Mutations in a minibinder designed against a DinB family protein

The starting design was a 67-residue minibinder that lay with two helices against a DinB family protein from an Acidobacteriota bacterium.

Target sequence: MPDIAHITELLNRSQAALNAAAGAIPPDYWRKPSRSGAWSAADVFAHLKMVEEVITDGAARRIGSPAGKLPFWKRIHIPARLAQFRQLKRQSPIPLDPALVLDRDKSLARHGALRSRTLALLAEHRSRDLSGYYWKHPFFGYLNFYEWFALIGHHELRHTKQLQEIIDFFQK

Starting binder sequence: FNIDVSKIDEDGMIKYEDALIIRGGYNILKGMYPDFTDDKDRKEAAEQLDMLADKYNAIMQILSDAQ

Predicted starting complex, target first:
């Protein structure tokens, strides 16, 4: 049985780091990119919501079908923990939905509500072994249910570092 | 104003072990590649080999730049 406690701890830690970084950005800087073409903190939060929703919606759909058999070689993949490193460029972003670009208080509240749903979904299936349920990520390869949920946390840590870069830029 | 992210993730650095895992996967798949007969599988495996090689090279460059 996979240890969902480790994934839950990762998601709690990444959320705490994200919220602390967000809290350090003054509200009137929330929508300010560090340079032309760069994302603001508001854009980062919109992106995080879209990605977390895509992952959790995809997981719900995937486990509604039989696990099937995935040939061994298709399980050779990029480890999800590598998503957290800003130095590893060129993840294909999901296009931003402008309706999700909100002020800081609404961004934090919306993220918290989504995270509660994510954790509830994980807890709902705590008595099952979903490690045999795979689907393809365009840049990581085939990831199973638990690797996809860990990806939420690692991806969030990546963008927490991006918020830190925004903080550092505006402090100079 | 800054938050110490390292306390949240003890493995928050790219490591040489990350590159070794990817290289291991690459070597296994490359060894299997000549035996593929299905065109769809062959195309997917080739794309996967490219992805693994690109990520390995990126990690090795980052580790080299950090020294």
């Amino acid at each position: 049985m996979p240890d969902i406690a480790h994934i839950t701890e990762l998601l709690n830690r990444s959320q705490a780091a994200l919220n602390a970084a967000a809290g350090a950005i003054p509200p009137d800087y929330w929508r300010k990119p560090s340079r032309s073409g760069a994302w603001s903190a508001a854009d980062v939060f919109a992106h995080l919501k879209m990605v977390e929703e895509v992952i959790t919606d995809g997981a719900a759909r995937r486990i509604g079908s039989p696990a099937g058999k995935l040939p061994f070689w298709k399980r050779i993949h990029i480890p999800a923990r590598l998503a957290q490193f800003r130095q590893l460029k060129r993840q294909s972003p999901i296009p931003l939905d402008p309706a999700l670009v909100l002020d800081r208080d609404k961004s934090l509240a919306r993220h918290g509500a989504l995270r509660s749903r994510t954790l509830a979904l994980l807890a709902e299936h705590r008595s099952r072994d979903l490690s045999g349920y795979y689907w393809k990520h365009p840049f990581f390869g085939y990831l199973n249910f638990y690797e996809w949920f860990a990806l939420i946390g690692h991806h969030e840590l990546r963008h927490t570092k991006q918020l830190q870069e925004i903080i550092d830029f505006f402090q100079k | 104003f800054n938050i110490d992210v390292s306390k949240i993730d003890e493995d928050g650095m790219i490591k040489y072990e990350d590159a070794l895992i990817i290289r291991g996967g690459y070597n296994i798949l490359k060894g299997m590649y000549p035996d593929f007969t299905d065109d769809k599988d062959r195309k997917e495996a080739a794309e996967q080999l490219d992805m693994l090689a690109d990520k390995y090279n990126a990690i090795m460059q980052i580790l080299s730049d950090a020294q």

Binder helix 1 ran along target I76, P79, R81, L82 and F85. Helix 2 reached from target W73 and K74, past I78, F139 and F140, to Q87 and L88. Side chains from both helices and from loop residue F36 gathered around target W73. All structures and effects on binding were computed, and none was measured. Each mutant was made in the binder and compared with the parent sequence, the best design up to that point.

1. For G25D, the predicted verdict on binding was a large impairment. G25, in helix 1, had only grazed target I76, whereas the aspartate pressed against it, and binder K55 lost contact with target L88. A charged group was probably a poor neighbour for this hydrophobic side chain. The mutation was dropped.

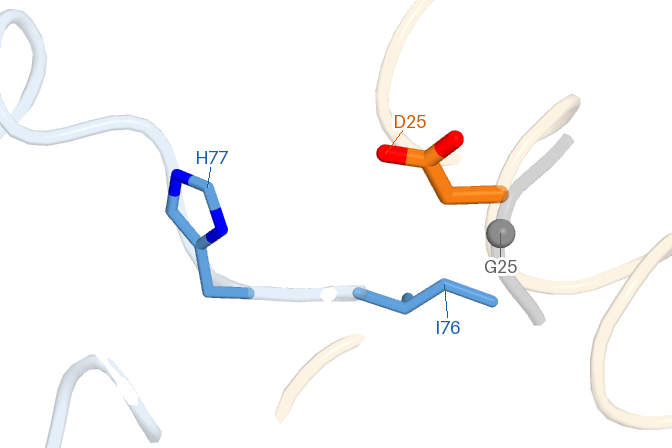
G25D near target I76 and H77, with the old side chain in gray, the new one in orange and target residues in blue. Throughout, dashed lines are the polar contacts of just the one model drawn; the text follows the consensus of the predictions, so the two can differ.

2. D18S came out ahead of the parent sequence in predicted binding. D18, in helix 1, had formed a salt bridge with target R81 and touched L82. Serine gave up the bridge and lay against P79 and L82. The binder shifted, bringing its D11 and K15 onto target F85 and its I14 onto R81, while M13 lost a backbone hydrogen bond to R81 and E44 lost its links to target K136 and Y142. The small, neutral side chain may have let helix 1 settle more favorably. D18S was carried forward.

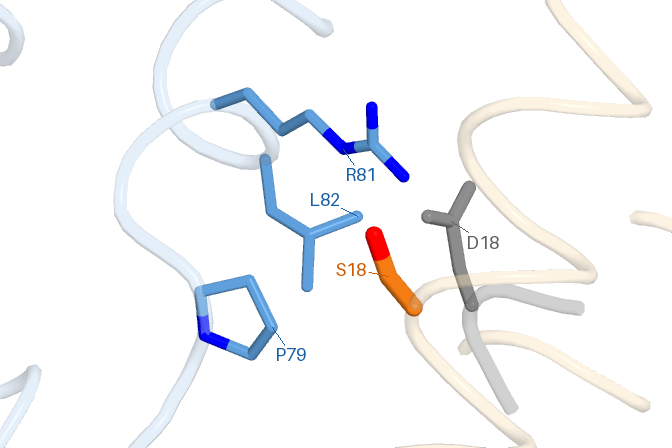
D18S with target P79, R81 and L82.

3. F36I produced looser predicted binding than the parent sequence. The loop residue touched target W73 before and after, and binder D41 and E44 even gained polar contacts with target K74 and Y142. A short, branched side chain may have covered the tryptophan ring less well. F36 was kept.

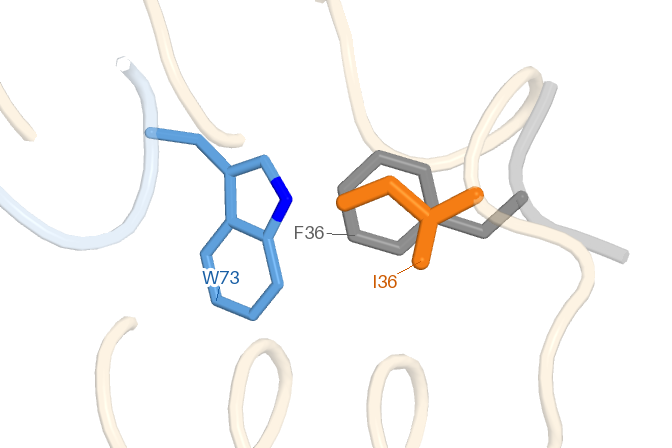
F36I with target W73.

4. With D41L, the prediction was a large impairment. Leucine at this helix 2 position still lay against target W73, and binder K55 gained target F139, but binder E44 stopped packing against W73 and K74. The disturbance to E44 may have mattered more than the change at position 41 itself. D41 was kept.

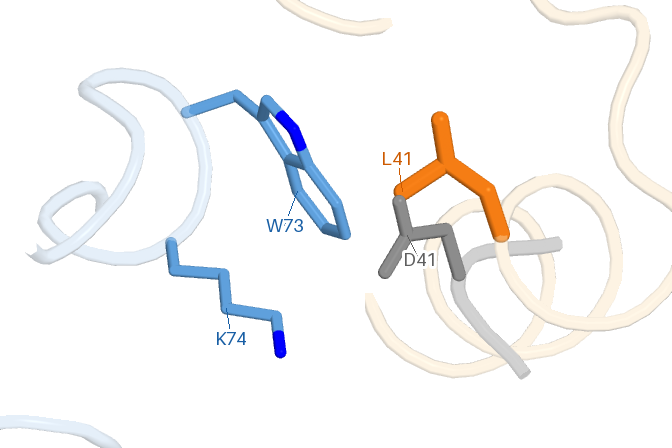
D41L with target W73 and K74.

5. N2K finished level with the parent sequence in the model. Neither asparagine nor lysine at this loop position near the N-terminus made a lasting contact with the target, so the added charge apparently had nothing to act on. It was not retained.

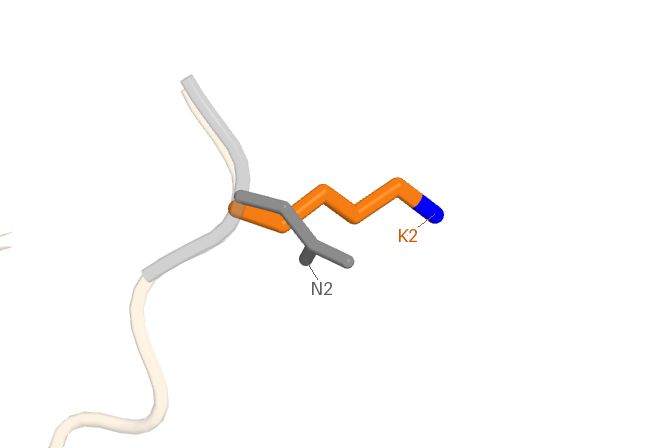
N2K, with no target residue close enough to be drawn.

6. E44M gave much looser predicted binding. E44, in helix 2, had rested against target W73 and K74 and formed a salt bridge with K74, which methionine could not do. The mutant could not be placed reliably on the target, so its contacts were unknown, but the charge pair plausibly helped to anchor this end of the interface. E44 was kept.

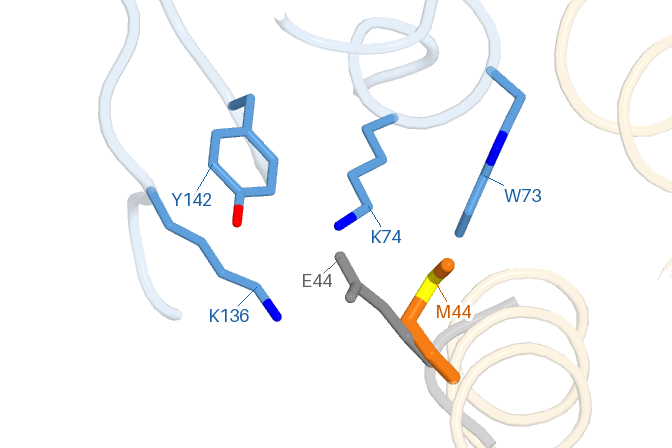
E44M, laid onto the parent's pose, with target W73, K74, K136 and Y142.

7. For K15L/K55W, the computed verdict on binding was an improvement. In helix 1, leucine took over the lysine's contact with target F85. In helix 2, K55 had touched only target I78, whereas W55 lay among I78, L82, L88, R90, F139 and F140 and hydrogen-bonded to the F139 backbone. Binder M51 also gained target G141, and S18 lost P79. A large ring with a hydrogen-bond donor seemed well suited to this mostly hydrophobic pocket, although the two mutations could not be credited separately. Both were carried forward.

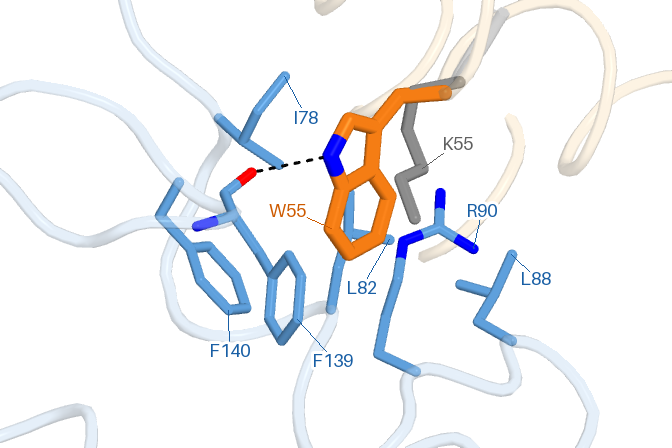
K55W with target I78, L82, L88, R90, F139 and F140.

8. F36Y/I59M came out far behind the parent sequence in predicted binding. Y36 in the loop still touched target W73, M59 in helix 2 still touched target L82 and L88, and binder D41 gained a salt bridge with target K74. These contacts did not explain the loss, which could have come from either mutation or both. Both were dropped.

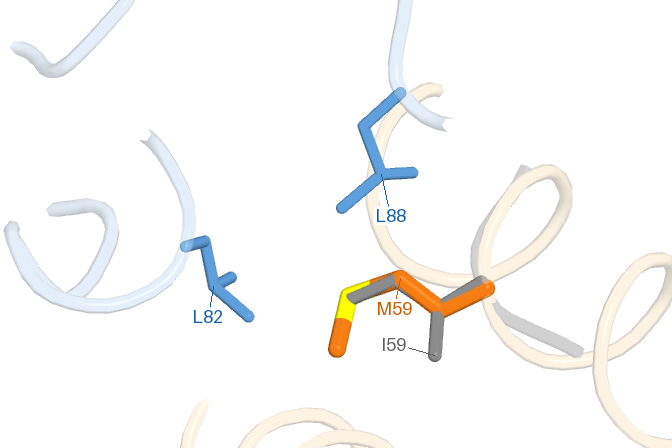
I59M with target L82 and L88.

9. F36M produced predicted binding about equivalent to the parent's. Methionine kept the contact with target W73. Since isoleucine had fared worse here, the position seemed to need reach or a suitable shape more than an aromatic ring. The parent sequence stayed as it was.

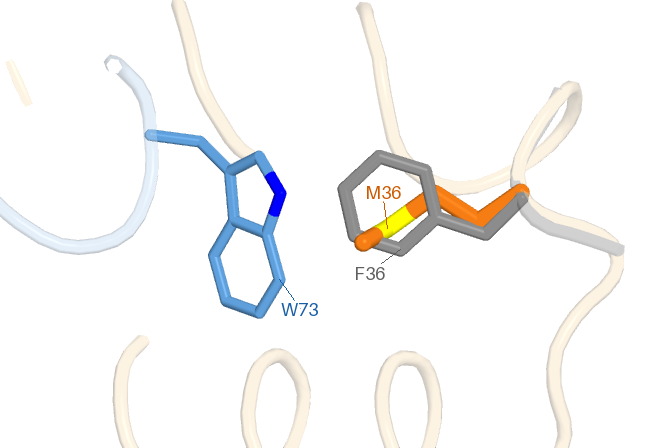
F36M with target W73.

10. With D41W, the prediction was essentially no change. Tryptophan kept the contact with target W73 and extended to P71, while binder Q48 also came to pack against W73. Unlike leucine in an earlier parent, it left the packing of binder E44 intact, so neither bulk nor loss of charge alone seemed to account for the leucine result. It was not retained.

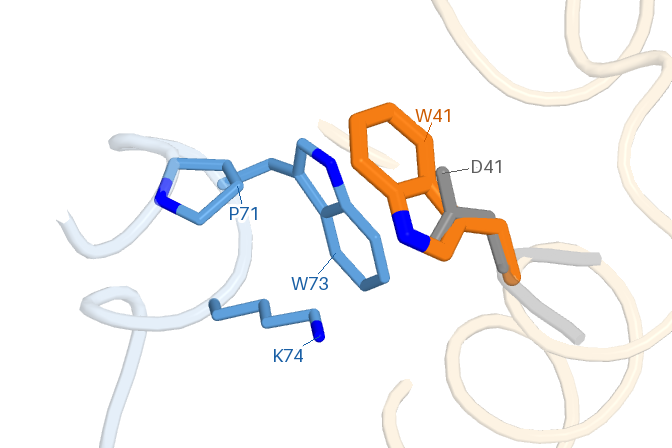
D41W with target P71, W73 and K74.

11. L15S fell behind the parent sequence in predicted binding. L15 had lain against target F85, but serine only brushed R81. Binder D11 also left F85, and I14 lost R81 while gaining target L88, as E44 regained its hydrogen bond to target Y142. Position 15 probably needed enough hydrocarbon to cover the F85 ring. L15 was kept.

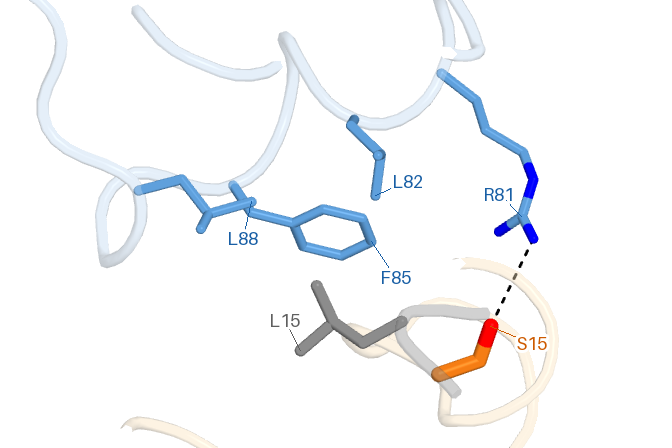
L15S with target R81, L82, F85 and L88.

12. S18N/Q48L gave about the same predicted binding as the parent sequence. In this parent S18 hydrogen-bonded to target R81 and touched L82, whereas asparagine lay against P79 and L82 without that bond. Q48, in helix 2, had hydrogen-bonded to the backbone of target W73 and I76, which leucine only skimmed. Binder M51 traded target G141 for F139. The lost hydrogen bonds appeared dispensable in this combination. Neither mutation was retained.

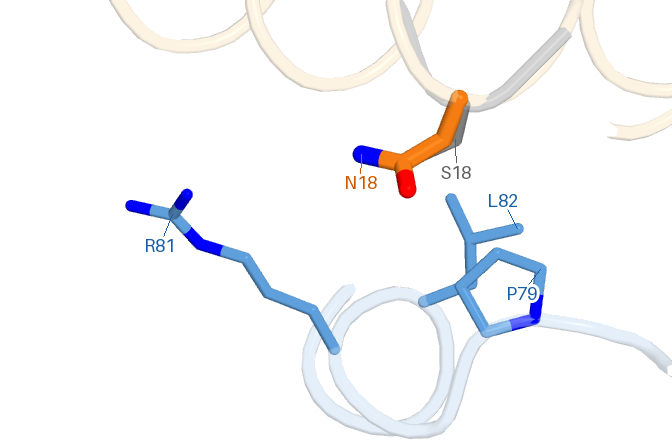
S18N with target P79, R81 and L82.

13. For I59Y, the modelled verdict on binding was a large impairment. Tyrosine still touched target L82 and L88, and binder S18 and A58 gained target P79 and L88, respectively. However, binder M51 lost target F140 and G141. The ring may have fitted poorly against the two leucines and displaced helix 2. I59 was kept.

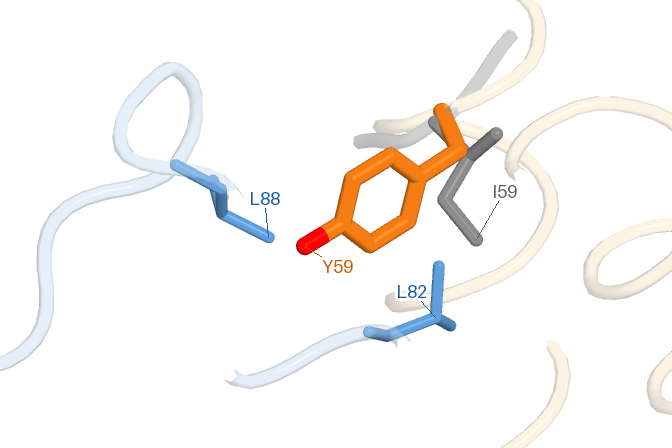
I59Y with target L82 and L88.

14. A58G came out level with the parent sequence in the model. Both alanine and glycine at this helix 2 position made only marginal contact with target L88, so the methyl group probably contributed little. A new salt bridge between binder D54 and target R90 brought no net gain. A58 was kept.

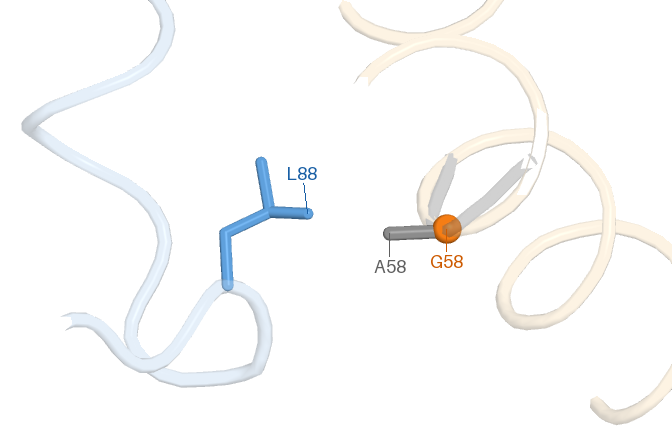
A58G with target L88.

15. L29V produced roughly equivalent predicted binding. L29, in helix 1, had packed against target W73, while the shorter valine only grazed W73 and I76. Binder D41 gained a salt bridge with target K74. That bridge, or the other side chains around W73, may have made up for the lost packing. The parent sequence was unchanged.

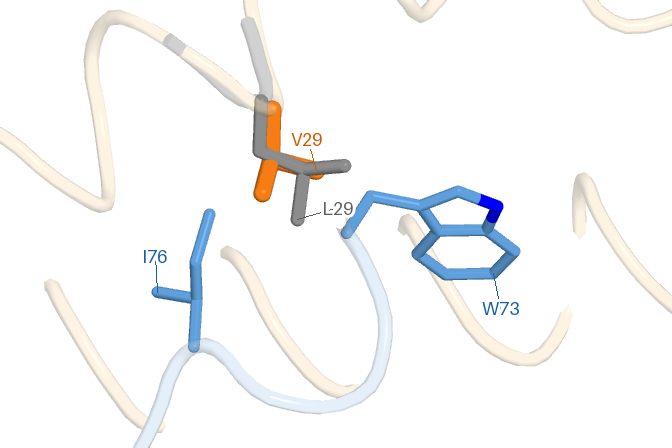
L29V with target W73 and I76.

16. With S18N alone, the prediction was no appreciable change. Asparagine again gave up the hydrogen bond to target R81 and lay against P79 and L82. Either small, neutral side chain apparently suited the site. The result also suggested that Q48L had been close to neutral in mutant 12. S18 was kept.

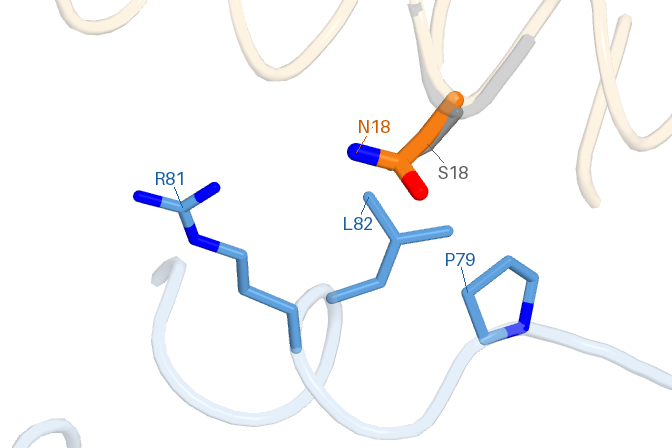
S18N with target P79, R81 and L82.

17. I28L/Q48E finished behind the parent sequence in predicted binding. I28, in helix 1, had packed against target I76, but leucine only brushed F72 and I76. E48 lost the glutamine's hydrogen bonds to the target backbone and made little contact with I76 and H77, while binder E44 no longer packed against target W73 and K74. Since leucine had been tolerated at 48, the lost bonds alone were an unlikely cause. The new charge, the weaker packing at 28, or both may have been responsible. Both mutations were dropped.

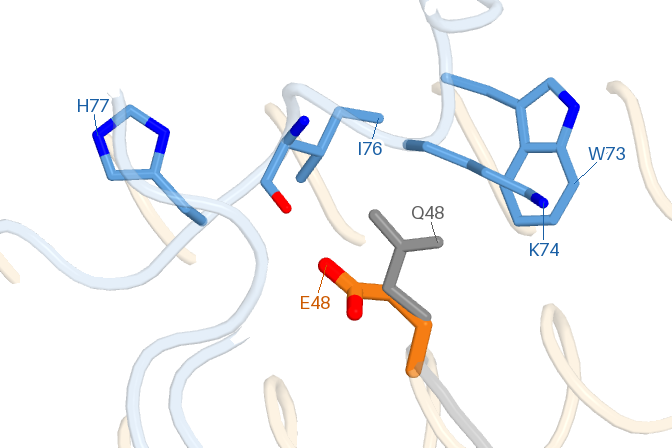
Q48E with target W73, K74, I76 and H77.

18. I21V/A58L gave predicted binding similar to the parent's. Position 21, in helix 1, stayed at the fringe of target P79 and R81. L58 came to rest on target L88, but binder I59 lost that contact, so one may simply have replaced the other. Neither mutation was retained.

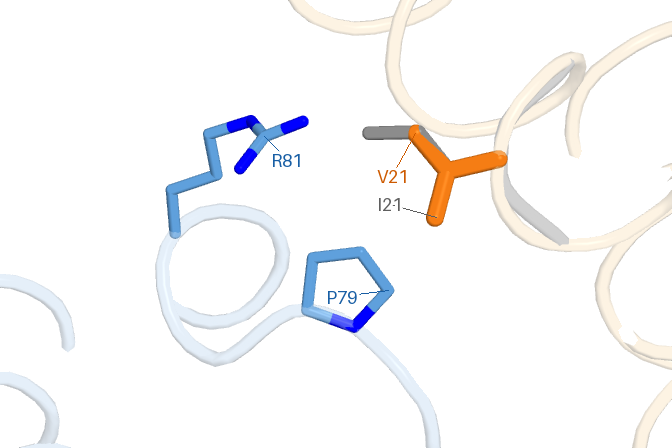
I21V with target P79 and R81.

The best design overall was mutant 7, carrying K15L/D18S/K55W. Its predicted binding was far better than that of the starting design, and its interface was modelled with confidence.

Final binder sequence: FNIDVSKIDEDGMILYESALIIRGGYNILKGMYPDFTDDKDRKEAAEQLDMLADWYNAIMQILSDAQ

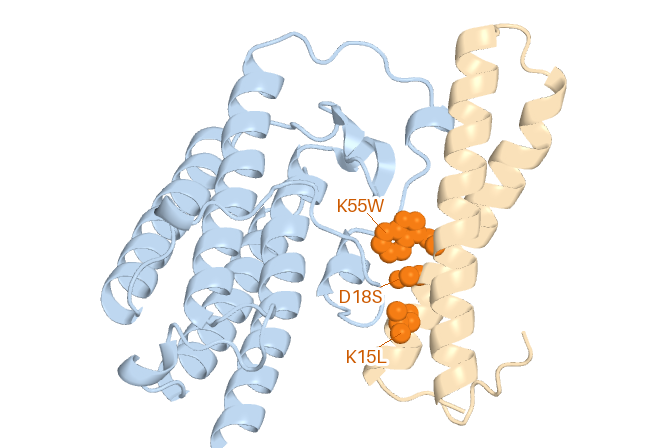
The whole final complex, with the target in pale blue, the binder in pale orange and the side chains that differ from the start as orange spheres.

The predictions favored a largely hydrophobic interface on this target, supported by a few polar contacts. In helix 2, they favored tryptophan at binder position 55, in the pocket around target I78, L82, L88, F139 and F140, though it was only tested together with K15L. They also favored isoleucine at 59 against target L82 and L88, and glutamate at 44 paired with target K74. In helix 1, they favored leucine over serine at 15 against target F85, and a small, neutral residue at 18, even at the cost of a salt bridge to target R81. At 36, phenylalanine or methionine served to cover target W73. Binder positions 2, 21, 29 and 58 tolerated the changes tried, and 41 accepted tryptophan.

The changes to avoid, by these predictions, were aspartate at 25 beside target I76, isoleucine at 36, leucine at 41, methionine at 44 and tyrosine at 59, along with the pairs F36Y/I59M and I28L/Q48E.